Designing a minibinder against a tail assembly chaperone

The starting design is a helical minibinder of 76 residues that lays its first and third helices against the target, a tail assembly chaperone from Ancylobacter mangrovi. All structures and binding changes here come from computer prediction, with nothing measured in the lab.

Target: MKLSRIRKGVRNVTEGGWVDRIPIDALEGVAFRVRGARNPDAIKLRADLIAALDEEQRTALPADTVEAIATEVMARAVLLDWNLTDEADALIPFTPEAALDLLTDPEIGETMREGVAYAAAVVAAQGRDALETDAKN

Starting binder: DDDDDDDDDDELEKLFEKALEAFKEDRPDTLLEIIEAVENLIKARYDNFDVYWLKMALRALFYSKKSRVLERVRSR

Here is the predicted structure of the unmutated complex.
Amino acid sequence: MKLSRIRKGVRNVTEGGWVDRIPIDALEGVAFRVRGARNPDAIKLRADLIAALDEEQRTALPADTVEAIATEVMARAVLLDWNLTDEADALIPFTPEAALDLLTDPEIGETMREGVAYAAAVVAAQGRDALETDAKN
Amino acid sequence: DDDDDDDDDDELEKLFEKALEAFKEDRPDTLLEIIEAVENLIKARYDNFDVYWLKMALRALFYSKKSRVLERVRSR
């Protein structure tokens, strides 16, 4: 197994990689730079947000609460960059605040969350696939 | 630190890999079975966040397989 391949797989999961073939028609041409959803910062942020809940909510974890926490983790700890443009074809600068606005938008938010989650899963799968291929060889 | 103890997490991520493979190989029945299994895991509360992420990622694949429906909606 080449060390550079291992380093790239680990780096993509922890520091991010670009994903540009998201299989949602509404996101054609869209690319996200994402980390794996279980990167250390995402795990820490999720734990902090759960700890801030009332004990009853922590125990029950209503679906809306899970979605809200996961969405904040997407915006702040998983999504790093994008190629989104406004109506004038100017790049929309990435910020966690802009990401949260789009990910919670009533019209497009669910589609955006699906795209980001897909991209994060691809990054994680690519790191795992590289390690398994080398172990086989 | 919870990242280091992730045997259940490996299994969920492997489900995504199987779903992605089924999608790439045009096996929609297999993809649908995996999506339904994940939806049931969410209802059983297997670490709701990991399963939520997997569900959303799998829906991206499912929407692509339903693109004929989405194309009709988009043309409205």

Binder helix 3 sets Phe49, Tyr52 and Trp53 against largely nonpolar target surface. Helix 1 rests Phe16 on target Tyr118, Ala121 and Val122, and pairs acidic side chains with target Arg38 and Arg128. Each step mutates the reference, meaning the best design so far, and is compared with it.

1. Q: Binder Met56 lies against target Arg113 and Glu114, and binder Tyr63 against Glu114. Can the M56V and Y63K variant out-bind the reference in the prediction? A: No, it ties, and the reference stays. Val56 adds target Ala117, while Lys63 meets target Ile24 and forms a salt bridge with Glu114. Two salt bridges vanish elsewhere, perhaps cancelling these gains.

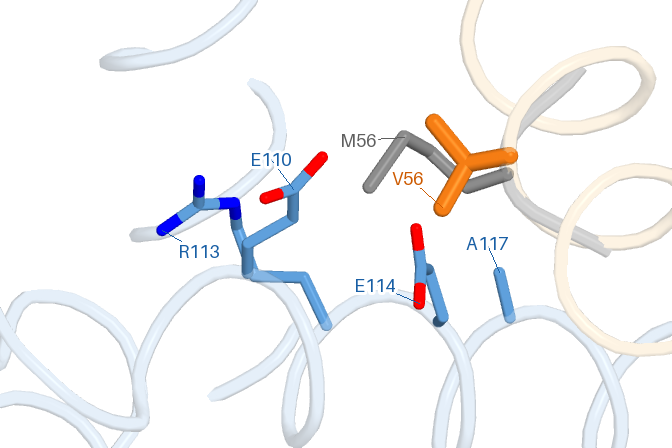
M56V near target Arg113, Glu114 and Ala117, with the old side chain gray, the new one orange and target residues blue. In every panel, a dashed line is a polar contact in that particular model; a bond that most other predictions lack is treated as absent in the text.

2. Q: Glu13 in binder helix 1 forms a salt bridge with target Arg128. In predicted binding, is E13D an improvement or a regression? A: An improvement, and it becomes the reference. Aspartate keeps the charge on a shorter side chain but only grazes Arg128, so the contacts do not explain the gain.

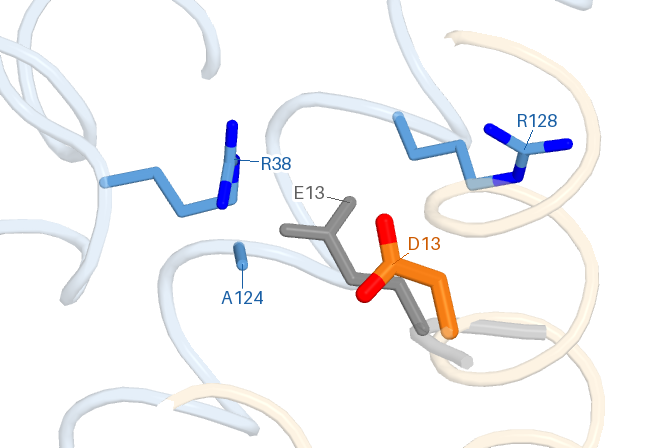
E13D with target Arg38, Ala124 and Arg128.

3. Q: Ala57 in binder helix 3 sits against target Ala117. Would A57I be expected to mature affinity? A: No, predicted affinity erodes sharply, and the mutation is dropped. The binder can no longer be placed reliably. Two facing alanines let helices approach closely, and branched isoleucine probably does not fit.

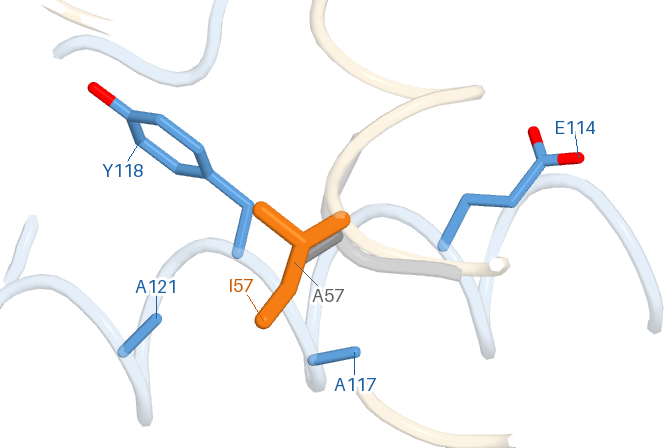
A57I with target Glu114, Ala117, Tyr118 and Ala121.

4. Q: Binder Asp9 forms a salt bridge with target Arg38, while Tyr46, in a binder loop, has no steady partner. With D9L and Y46P, is predicted binding increased, decreased or unchanged? A: Increased, and both carry forward. Leu9 lies along Arg38 without the charge pairing, and Pro46 brushes target Val66. Binder Asp13 now pairs with Arg128, and binder Asp47 meets target Leu61. Leucine may suit arginine's hydrocarbon stem and proline may stiffen the loop, but their contributions cannot be separated.

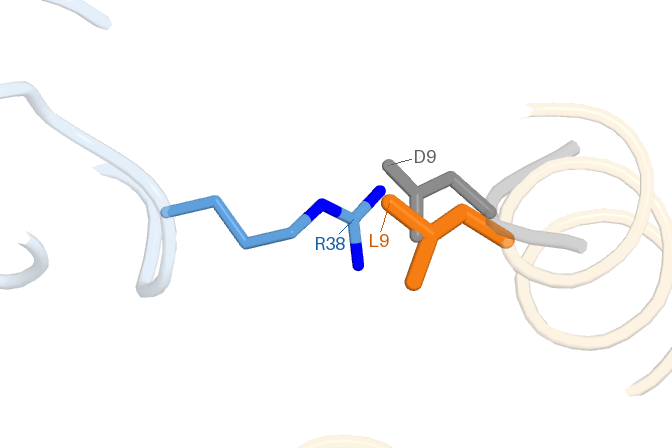
D9L beside target Arg38.

5. Q: Tyr52 in binder helix 3 covers target Val66, Glu67 and Ala70. Is the Y52Q variant predicted to out-bind the reference? A: No, it falls short and is set aside. Gln52 keeps only Val66, which suggests that this patch needs the broad face of a ring.

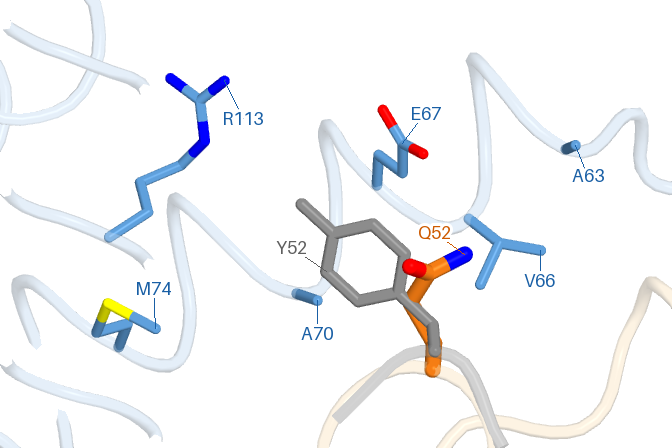
Y52Q with target Val66, Glu67 and Ala70.

6. Q: Binder Tyr63 now just skims target Asp25 and Glu114, and Arg72 in binder helix 4 makes no lasting contact. Do Y63K and R72E bring a modelled improvement or a regression? A: A regression, so neither is kept. Lys63 contacts Ile24, hydrogen-bonds backbone to backbone with Asp25 and pairs with Glu114, but binder Ser64 loses its hydrogen bond to target Pro23. Glu72 stays clear of the target. Either mutation could be responsible, and added contacts evidently guarantee nothing.

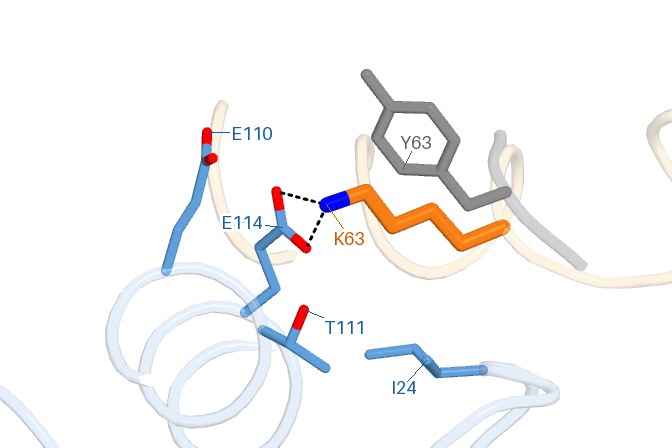
Y63K with target Ile24, Glu110, Thr111 and Glu114.

7. Q: Ser67, in the loop after binder helix 3, has no stable target contact. Would S67E count as affinity-maturing in the model? A: No, it erodes predicted affinity and is not adopted. Binder Glu67 finds no partner either, while binder Lys65 lets go of target Asp25 and binder Leu20 leaves target Tyr118. The effect seems indirect, perhaps through a shift of the loop.

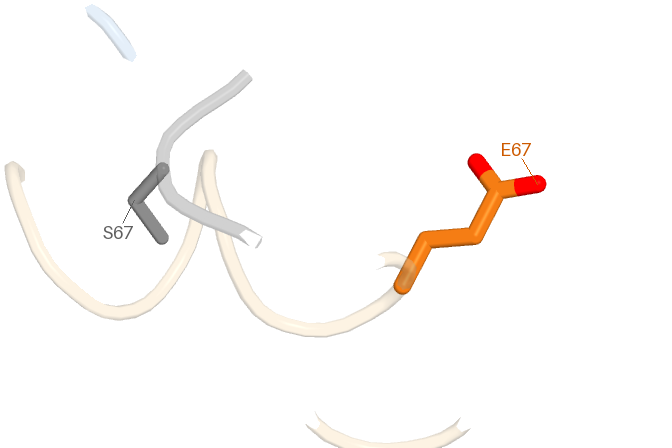
S67E, with the old binder overlaid on the new pose and no target residue close enough to draw.

8. Q: Binder Ala57 faces target Ala117, and binder Ser64 touches target Pro23 and hydrogen-bonds to its backbone. Do A57N and S64K leave computed binding increased, decreased or unchanged? A: Greatly decreased, and both are discarded. No trustworthy binding arrangement emerges. Crowding at position 57 would fit step 3, although Lys64 may share the blame.

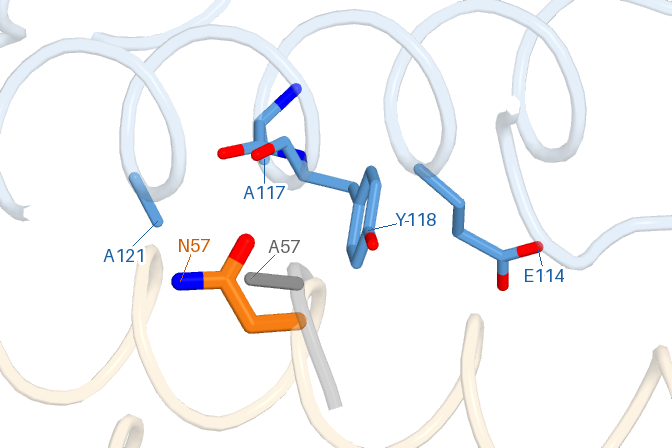
A57N with target Glu114, Ala117, Tyr118 and Ala121.

9. Q: Neither Lys18 in binder helix 1 nor Phe62 just after helix 3 steadily touches the target. Can the K18Q and F62H variant beat the reference in predicted binding? A: Yes, it can, and it takes over as the reference. Neither new residue engages the target, but the loop's contacts change. Binder Ser64 leaves target Pro23, while binder Lys65 gains target Ile24, a backbone hydrogen bond with Asp25 and a salt bridge with Glu114. This reseating may account for the gain.

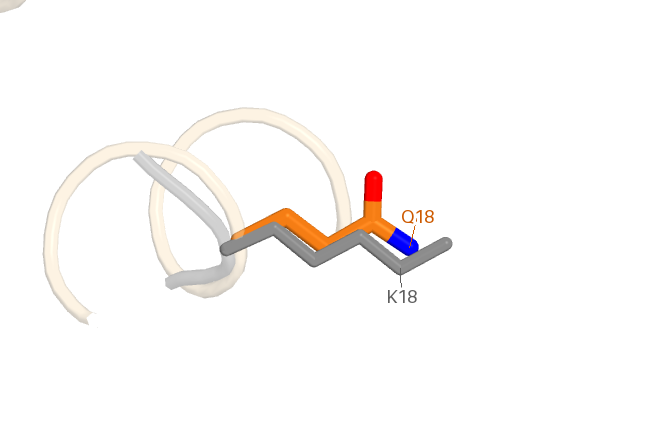
K18Q, with no target residue near enough to show.

10. Q: Ile42 in binder helix 2 has no regular target contact, and binder Ser67 now hydrogen-bonds to target Asp25. Are I42A and S67E together a predicted improvement or a regression? A: An improvement, and both are retained. Ala42 stays off the interface. Binder Glu67 keeps the backbone bond to Asp25 but brings two negative charges together, so the contacts offer no clear reason. The contrast with step 7 could reflect Ala42 or the reseated loop.

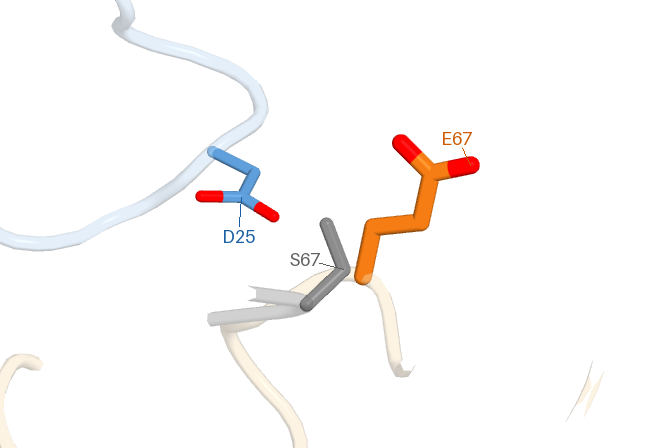
S67E beside target Asp25.

11. Q: Binder Met56 rests on target Arg113 and Glu114, while binder Arg59 touches Glu114 and pairs with target Glu110. Would M56V with R59T be expected to mature affinity? A: No, modelled affinity erodes, and the reference stands. Val56 trades Arg113 for Ala117, and Thr59 keeps only Glu114. Both side chains are shorter and branch next to the backbone, which helices tend to dislike, so the pair may cost both reach and stability.

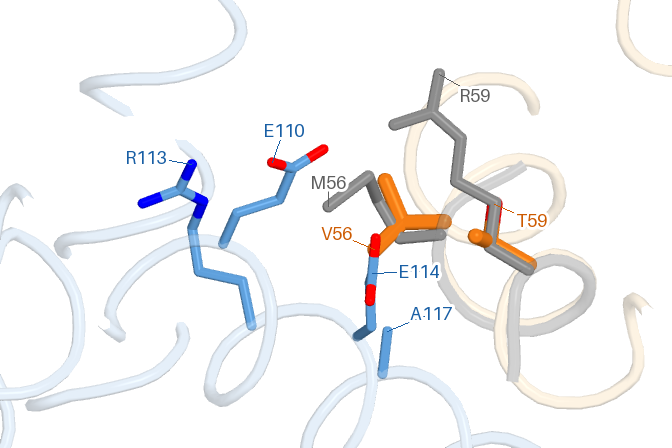
M56V and R59T with target Glu110, Arg113, Glu114 and Ala117.

12. Q: Binder Lys65 engages target Ile24, Asp25 and Glu114, and binder Lys66 lies against Pro23 and Asp25. After K65L and K66F, is predicted binding increased, decreased or unchanged? A: Decreased, so the lysines stay. Neither replacement holds on to the target, and binder Glu67 loses its backbone bond to Asp25. This acidic patch probably prefers positive side chains to greasy ones.

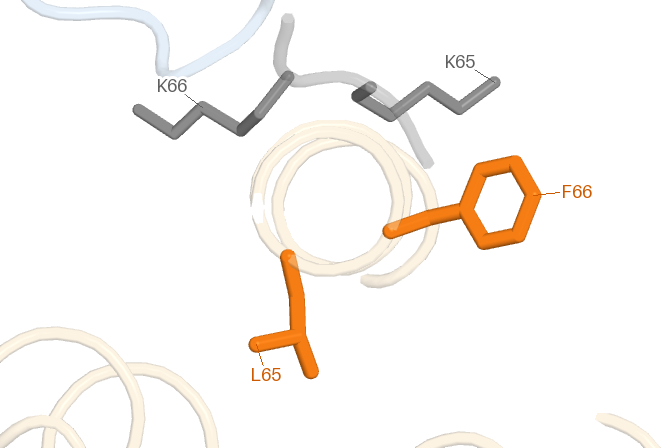
K65L and K66F, with the old binder overlaid on the new pose and no target residue within drawing range.

13. Q: Binder Asp47 touches target Leu61, and binder Glu67 bonds through its backbone to the like-charged target Asp25. Should the D47N and E67K variant out-bind the reference, according to the model? A: No, it ties and is not kept. Asn47 preserves the contact with Leu61, though binder Phe49 loses its own. Lys67 only grazes Asp25, so any relief from repulsion may be offset by the lost hydrogen bond.

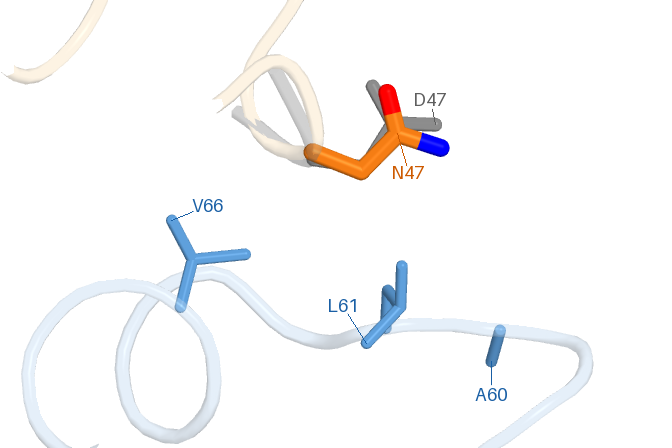
D47N with target Ala60, Leu61 and Val66.

14. Q: Binder Arg59 pairs with target Glu110, and binder Glu67 sits by target Asp25. Is R59A with E67S a computed improvement or a regression? A: Neither; it performs on par, leaving the reference in place. Ala59 still touches target Glu114, and Ser67 keeps the backbone bond without the repulsion. Either the Glu110 salt bridge matters little or the two changes offset each other.

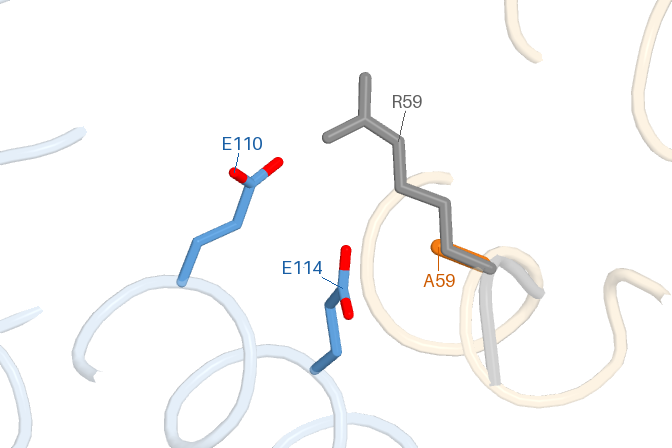
R59A with target Glu110 and Glu114.

15. Q: Binder Asp13 now pairs with both target Arg38 and Arg128, while binder Phe16 covers target Tyr118, Ala121, Val122 and Ala125. Would D13E with F16N mature predicted affinity? A: No, it erodes it, and both are rejected. Glu13 keeps only Arg128, and Asn16 scarcely reaches Ala121. Uncovering the nonpolar patch is a plausible cost, but reversing step 2 may also contribute.

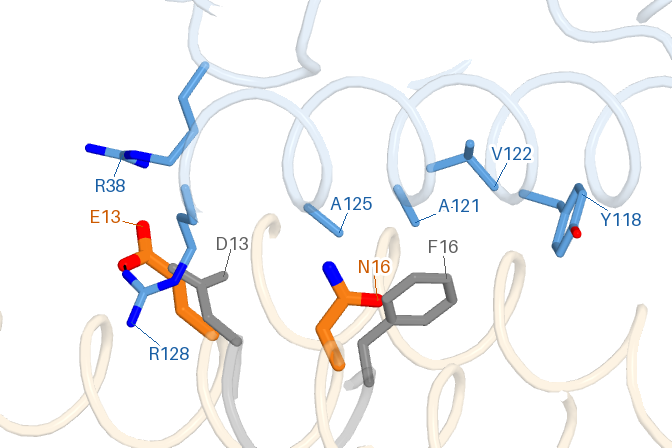
F16N and D13E with target Arg38, Tyr118, Ala121, Val122, Ala125 and Arg128.

16. Q: Binder Phe16 covers that same patch, and binder Leu20 leans on target Tyr118. With F16W and L20D, is modelled binding increased, decreased or unchanged? A: Essentially unchanged, so the reference holds. Trp16 retains Tyr118 and Ala121, while Asp20 loses touch with the target. Another aromatic ring appears tolerable at position 16, at least in this pairing.

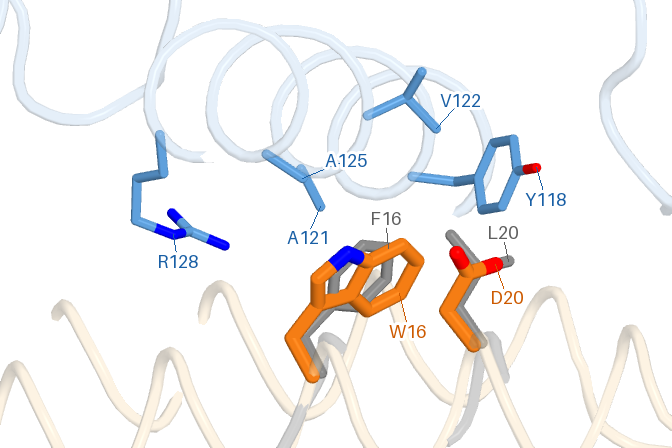
F16W and L20D with target Tyr118, Ala121, Val122, Ala125 and Arg128.

The best design is the one from step 10, which carries D9L, E13D, K18Q, I42A, Y46P, F62H and S67E. It is predicted to bind far better than the start, with a confidently modelled interface.

Final binder: DDDDDDDDLDELDKLFEQALEAFKEDRPDTLLEIIEAVENLAKARPDNFDVYWLKMALRALHYSKKERVLERVRSR

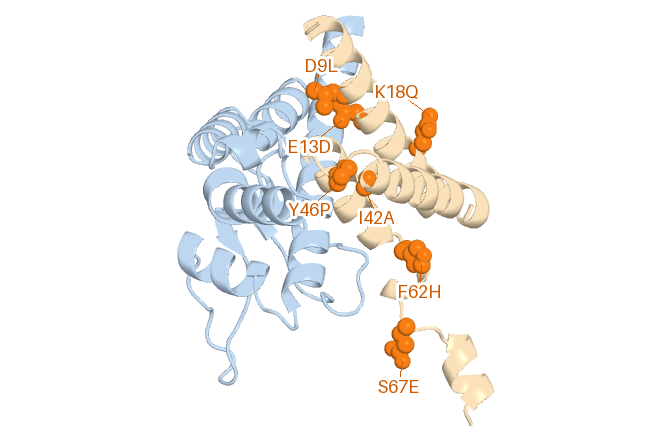
The final complex, with the target pale blue, the binder pale orange and side chains that differ from the start as orange spheres.

The predictions favor a binder with an aromatic core at the interface: Tyr52 over target Val66, Glu67 and Ala70, and a ring at position 16 over target Tyr118 and Ala121. Binder Phe49, near target Ile50 and Ile69, and Trp53, near target Met74 and Val78, also carry the interface, although neither is varied here. Position 57 is best left as alanine, facing target Ala117.

Around this core, the predictions favor aspartate at binder position 13 for target Arg38 and Arg128, and lysines at 65 and 66 near target Asp25 and Glu114. They count against extra bulk at 57 and glutamine at 52 and, less certainly because the mutations come in pairs, against a small polar residue at 16 or hydrophobic replacements for the two lysines.